# An antibody Fv against the Pseudomonas protease inhibitor Inh

The starting design was an antibody Fv that sat across several loops and strands of the Pseudomonas protease inhibitor Inh. All structures and binding effects here were computed, not measured, and may be mistaken.

Target: MASSLVLPSRESLAGQWQLSSSSSPARTCVLELAAQPPMLTGDLECATELLGERPSGWEPTPDGLWLFDQQGSGLVHLNRDGAGYSVSRQQGELTLGRKSRD

Starting design: VH: QVQLVQSGAEVKKPGSSVKVSCKASGYYYTYLNINWVRQAPGQGLEYLGIIVTVLETINYNEKFKGRVTITADKSTSTAYMELSSLRSEDTAVYYCARLKGVDGGGPKDYAVWGQGTMVTVSS VL: DVVMTQSPLSLPVTLGQPASISCRSSQSLVTSSGKNKLYWFQQRPGQSPRRLIYQASIRASGVPDRFSGSGSGTDFTLKISRVEAEDVGVYYCMQSYQYPFTFGQGTKLEIK

Predicted starting complex, target first:
Amino acid sequence: MASSLVLPSRESLAGQWQLSSSSSPARTCVLELAAQPPMLTGDLECATELLGERPSGWEPTPDGLWLFDQQGSGLVHLNRDGAGYSVSRQQGELTLGRKSRD
Amino acid sequence: QVQLVQSGAEVKKPGSSVKVSCKASGYYYTYLNINWVRQAPGQGLEYLGIIVTVLETINYNEKFKGRVTITADKSTSTAYMELSSLRSEDTAVYYCARLKGVDGGGPKDYAVWGQGTMVTVSS
Amino acid sequence: DVVMTQSPLSLPVTLGQPASISCRSSQSLVTSSGKNKLYWFQQRPGQSPRRLIYQASIRASGVPDRFSGSGSGTDFTLKISRVEAEDVGVYYCMQSYQYPFTFGQGTKLEIK
């Protein structure tokens, strides 16, 4: 059983997440990941500043998560990193983590 | 390696319909964002529309007045374009293409064109 | 619709000489993040088009460095520093700023 390679369902990942970048550590974008259709909502202006382009959707992959623009073009692929996702870019590390921790 | 393979050439009569298929194959091809573009003989490129399966959206060029229908079958990684009420001026090579990739050219989202499908409309 | 206008439409060039193709849009193609939604495609005789340049200035993988793109807003240029025989074909600019995407008329590059 290769549980680390199992594709998570959109339903299991849906909910509130926080997008942040190490180059702008005071800036955290709260996003809502919807399951059907897999839309991004929330603070999209904040996300646009961190990504360089406005995200509209998301999709899990076996090794991470894609963020897409309105035209279906990938903006960034974040890799699995614990319970969340991250990727190192030239402008710093981008991190997507779950928001609600009671 | 990403490839788009289209169905074969078609000869059609005016007033009929044609449905062109575009099968995507290659590494990490889990979603279709397939554009359709045509080129009449000796002419430039003309955009027909796009299907973005991950967002469940379709955008048509309104110039075709609802004669174009774009669909996809995710289980076979195949997109389809159907053009109805064919006219002689619809004679063209029809391409499917991924026109946009990930900014910076990520390994999972290549720009690529199909080989083209000649559709000839003649009486 | 965004109108894309190319100049010249016919471009005879001597082998080894530079070539320059202009593309002008009827509106700005710059997004709020500063990205120009402008592509250049090459179509060799009898072939499907292929992408040369995206975001106005970024060369696609596998495209020789003699091709370069520049410009911003409404005025864009594709340059070939030294034309080779394999560069014969038709060159198209395309905007992806808004639907429907639209192409320039094409520039036919020929060797004199």

Numbering is sequential along each chain. VH V52, VL Y99 and VL F101 gathered around target Q71, while VH N33 hydrogen-bonded to the backbone of target G72. VH V54 lay against target E59 and F68, and VH L55 against target Q70. Salt bridges joined VH K100 to target D69, and VL K35 and K37 to target E53.

## CDR-H3 near target W66

Trial 1, G to R at VH position 104, improved predicted binding. Glycine had made no lasting contact, whereas arginine formed a salt bridge with target D63, lay against W66 and hydrogen-bonded to H77. Its long, positive side chain appeared to suit an acid flanked by aromatic rings, although contacts elsewhere also changed. This variant became the parent sequence, the base for further edits.

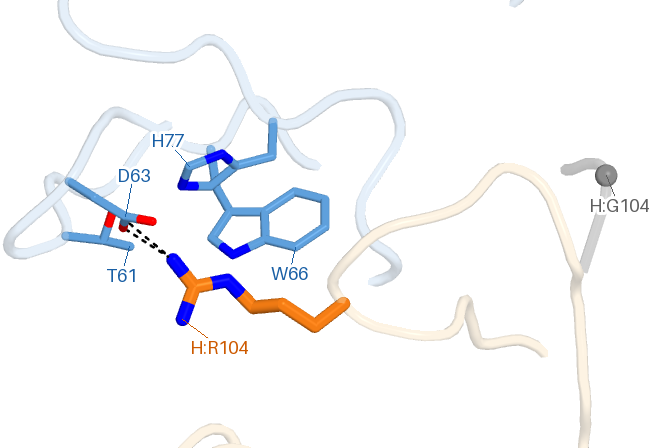
G to R at VH position 104, with the old residue in gray, the new in orange and target T61, D63, W66 and H77 in blue. In every panel, a dashed line is a polar contact in that particular model; the text counts only contacts that most of the models share.

Trial 2, R to T at VH position 104, was a predicted setback. Threonine replaced arginine's contacts with a hydrogen bond to the backbone of target L75, and the pose shifted. Short and neutral, it probably could not serve the patch around target D63, and arginine stayed.

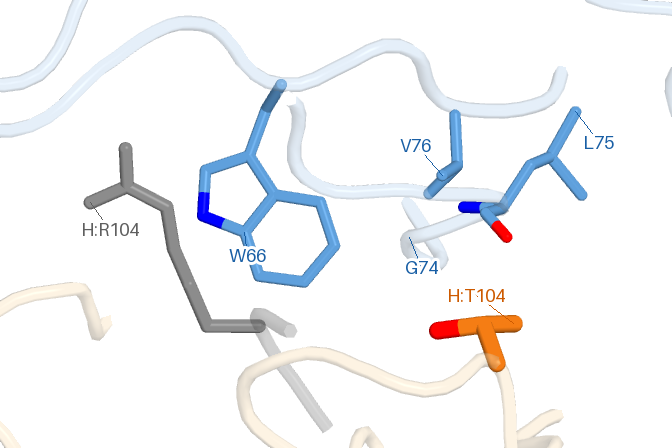
R to T at VH position 104, with target W66, G74, L75 and V76.

## CDR-H1 and CDR-H2, from target R10 to G72

With trial 3's E to L at VH position 56, the Fv was expected to bind about as well as the parent sequence. Glutamate had paired with target R10 and hydrogen-bonded to Q36; leucine rested on target P37 and P38 instead. Nonpolar packing apparently compensated for the polar contacts, but the edit was not kept.

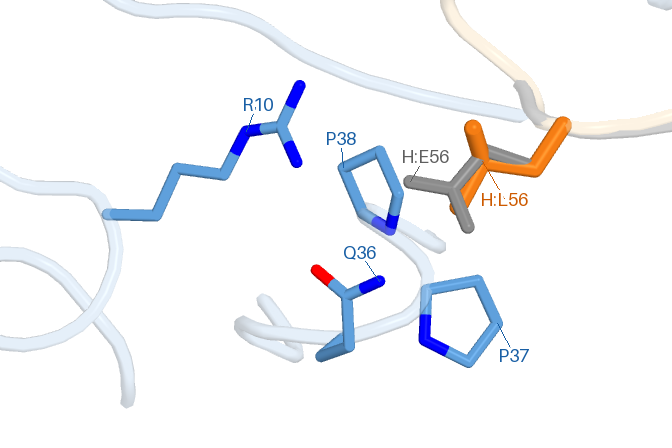
E to L at VH position 56, with target R10, Q36, P37 and P38.

Trial 4, N to L at VH position 33, sharply reduced predicted binding. Asparagine had lain against target G72, and the variant could not be placed with confidence. A small polar amide may suit that stretch of backbone better than a bulkier hydrocarbon.

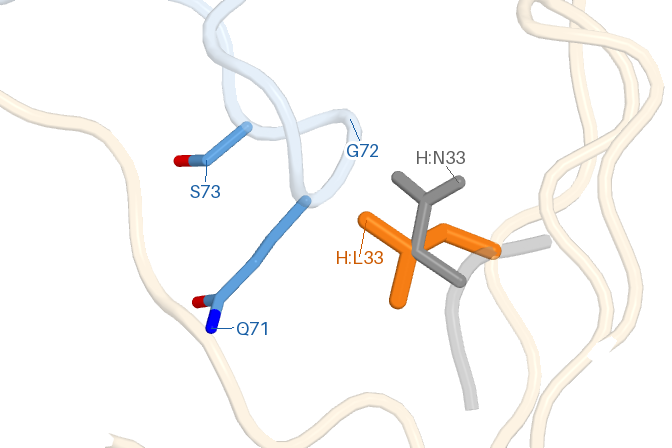
N to L at VH position 33, with target Q71, G72 and S73.

Trial 5, V to E at VH position 52, was computed to be a large setback. Valine had pressed against target Q71, and no reliable pose emerged with glutamate. The extra length, the charge or both may have been hard to accommodate.

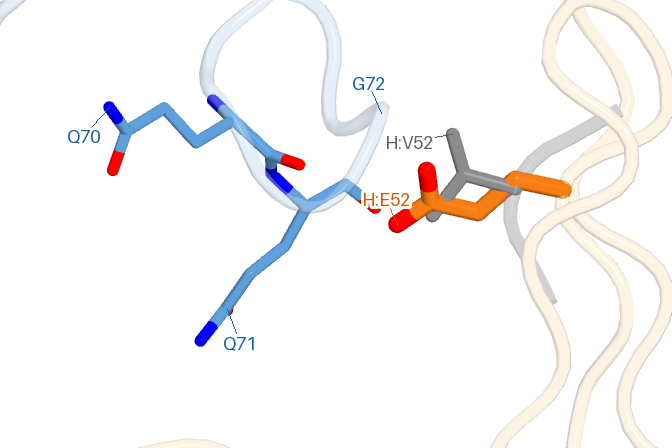
V to E at VH position 52, with target Q70, Q71 and G72.

With trial 6's E to V at VH position 56, the Fv was predicted to bind worse. The links to target R10 and Q36 vanished without replacement, as did a hydrogen bond from VL S32 to target E45. Unlike leucine, valine seemed too short to reach the target prolines.

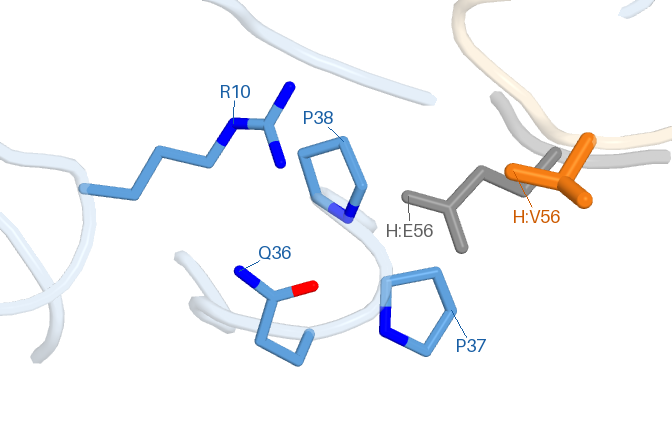
E to V at VH position 56, with target R10, Q36, P37 and P38.

Trial 7, L to N at VH position 55, greatly weakened modelled binding. Leucine had covered target S56, G57 and Q70, while the asparagine variant had no dependable pose. Lost nonpolar packing was a possible cause, and the parent sequence stood.

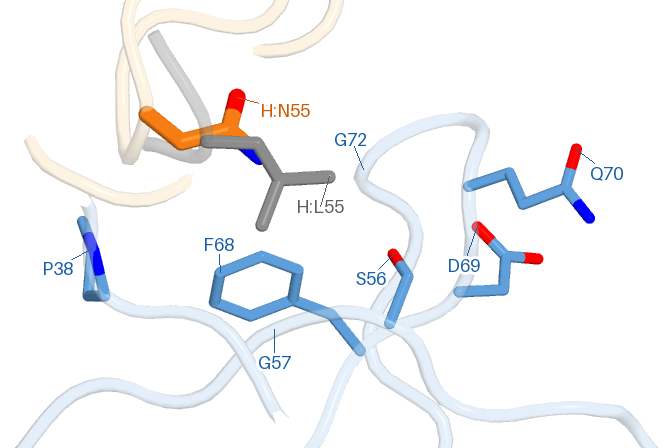
L to N at VH position 55, with target S56, G57, F68 and Q70.

## CDR-L3 at target Q71

Trial 8, S to D at VL position 96, was a predicted improvement. Serine had only grazed target Q71; aspartate hydrogen-bonded to it and, through its own backbone, to target Q70. A carboxylate readily accepts hydrogen bonds from a glutamine amide, which may explain the gain. VL D96 joined VH R104 in the parent sequence.

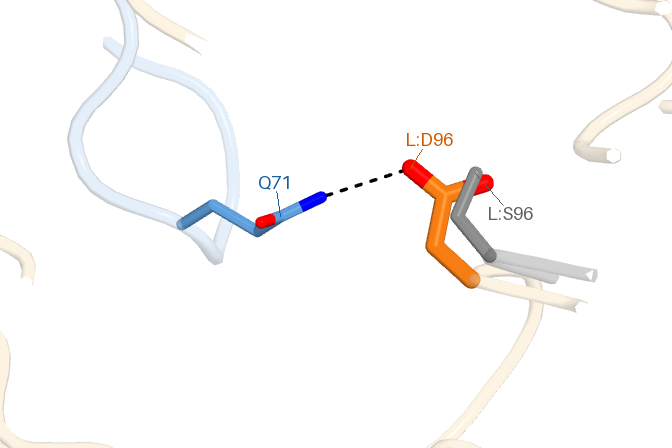
S to D at VL position 96, with target Q71.

## The VH loops along the target's strands

With trial 9's V to T at VH position 102, the Fv was expected to bind much as before. Both residues merely brushed target S73 and G74, and valine also skimmed W66. Such light contact probably left little to distinguish two similarly shaped side chains, and valine remained.

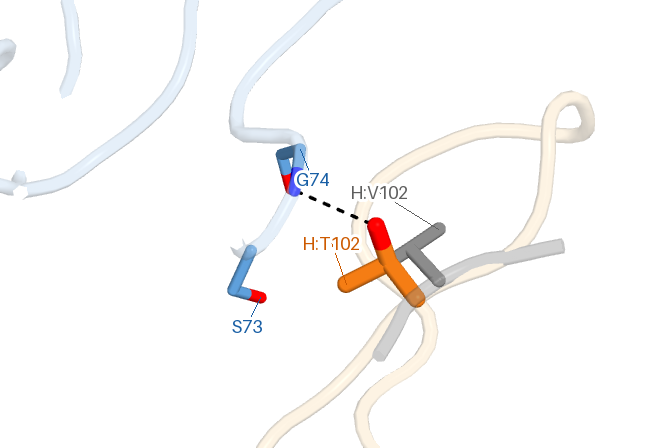
V to T at VH position 102, with target S73 and G74.

Trial 10, Y to R at VH position 31, left predicted binding comparable to that of the parent sequence. Tyrosine had touched target E59 and F68. Arginine kept only F68, forming no salt bridge with E59 despite its charge. Either side chain seemed able to cover the ring, and tyrosine was retained.

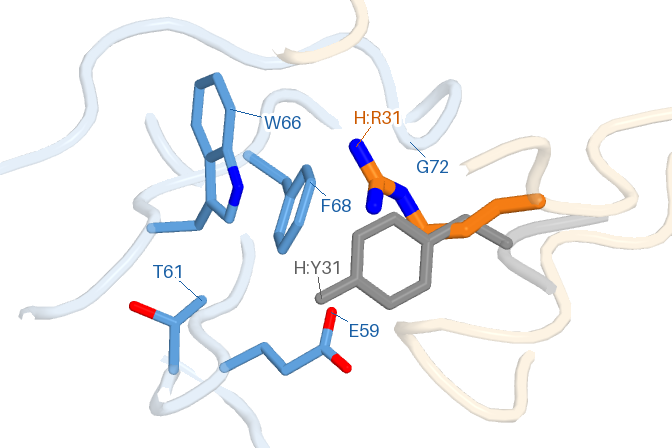
Y to R at VH position 31, with target E59, W66 and F68.

Trial 11, L to V at VH position 55, was a large predicted setback. Valine reached target G57 but lost S56 and Q70, and VH V54 came away from target E59. The shorter side chain apparently could not span the surface that leucine had.

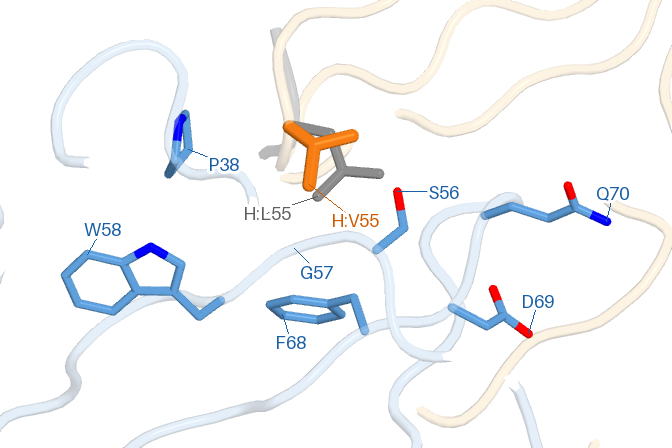
L to V at VH position 55, with target S56, G57 and Q70.

With trial 12's L to H at VH position 55, the Fv was predicted to bind far worse. Yet histidine kept leucine's contacts, added target M39 and hydrogen-bonded to the backbones of G57 and D69. These contacts did not explain the result, though burying a polar ring may have been costly. Leucine stayed.

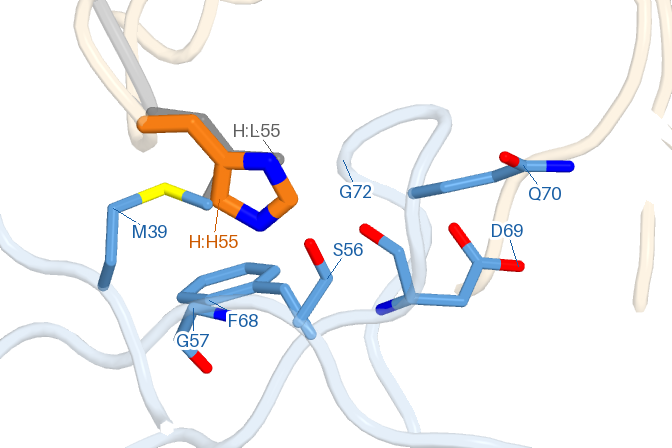
L to H at VH position 55, with target M39, G57, D69 and Q70.

## The VL loops at target Q71 and G52

Trial 13, F to L at VL position 101, reduced modelled binding and was set aside. Phenylalanine had sat against target Q71, which leucine scarcely reached. CDR-H2 also lost contacts with target E59, G57 and R10, suggesting that the ring helped to seat the wider interface.

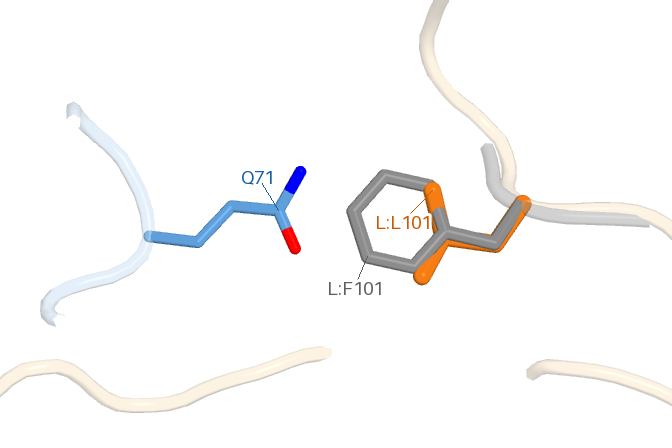
F to L at VL position 101, with target Q71.

Trial 14, S to V at VL position 33, was computed to be an improvement. Serine had touched target G52 and hydrogen-bonded to its backbone. Valine gave up that bond but spread over G52 and the target's helical T48 and E49. Broader packing seemed to outweigh the lost bond, and the edit entered the parent sequence.

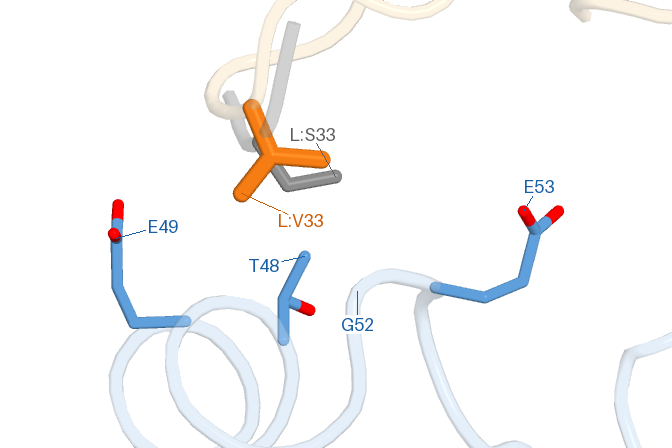
S to V at VL position 33, with target T48, E49, G52 and E53.

## CDR-H2 and CDR-H3 beside target Q71 and S73

With trial 15's V to Y at VH position 52, the Fv was expected to bind far worse. Valine had fitted against target Q71, but tyrosine gave no trustworthy pose. Together with the glutamate result, this suggested a space suited to a compact nonpolar residue.

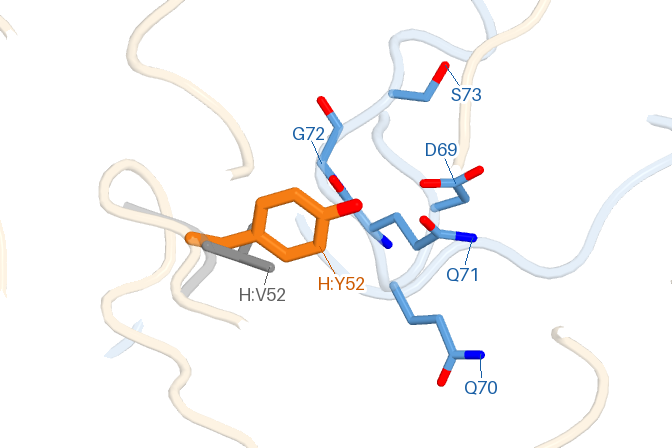
V to Y at VH position 52, overlaid on the parent sequence's pose, with target D69 through S73.

Trial 16, G to S at VH position 101, lowered predicted binding and was not kept. Glycine had lightly touched target S73, and serine made no stable contact. So small a loss explained little; the loop may have depended on glycine's backbone freedom.

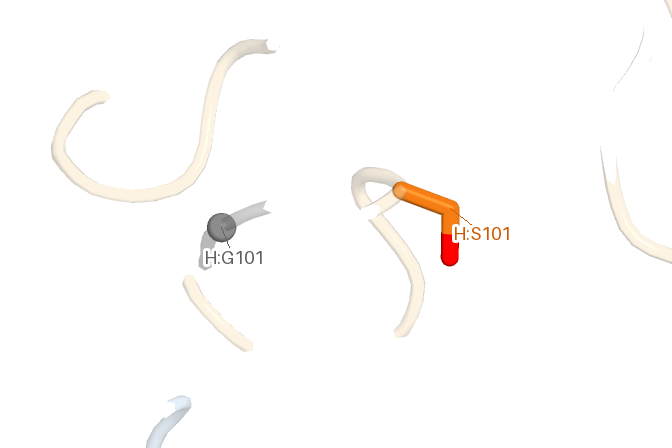
G to S at VH position 101, with no target residue near enough to be drawn.

## The whole interface

The best design overall combined G to R at VH position 104, S to D at VL position 96 and S to V at VL position 33. It was predicted to bind far better than the starting design, with a confidently modelled interface.

Final design: VH: QVQLVQSGAEVKKPGSSVKVSCKASGYYYTYLNINWVRQAPGQGLEYLGIIVTVLETINYNEKFKGRVTITADKSTSTAYMELSSLRSEDTAVYYCARLKGVDRGGPKDYAVWGQGTMVTVSS VL: DVVMTQSPLSLPVTLGQPASISCRSSQSLVTSVGKNKLYWFQQRPGQSPRRLIYQASIRASGVPDRFSGSGSGTDFTLKISRVEAEDVGVYYCMQDYQYPFTFGQGTKLEIK

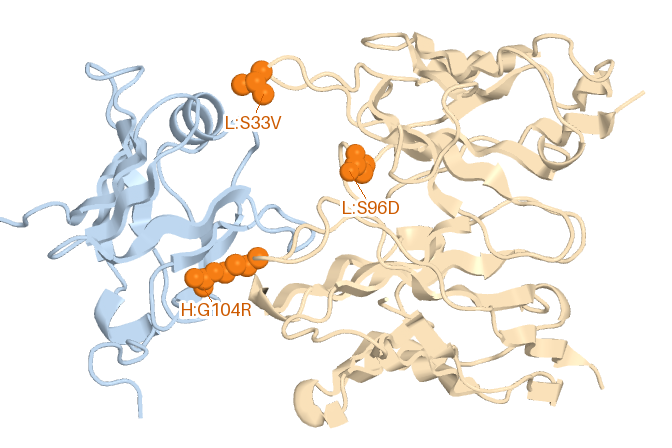
The final complex, with the target in pale blue, the Fv in pale orange and the side chains that differ from the start as orange spheres.

The predictions favored a close fit around target Q70 to G72: asparagine at VH 33, compact valine at VH 52, leucine at VH 55, a hydrogen-bonding aspartate at VL 96 and an aromatic ring at VL 101. Around that core, they favored a long positive side chain at VH 104 for target D63, W66 and H77, and a small nonpolar one at VL 33 against the target helix. Lysines at VH 100, VL 35 and VL 37 paired with target acids, though no trial tested them.

VH 56 accepted glutamate or leucine, and VH 31 and 102 each tolerated the replacement tried. The predictions argued most strongly against large or charged residues at VH 52, shorter or polar ones at VH 55 and leucine at VH 33. They also disfavored threonine at VH 104, valine at VH 56, leucine at VL 101 and serine in place of glycine at VH 101.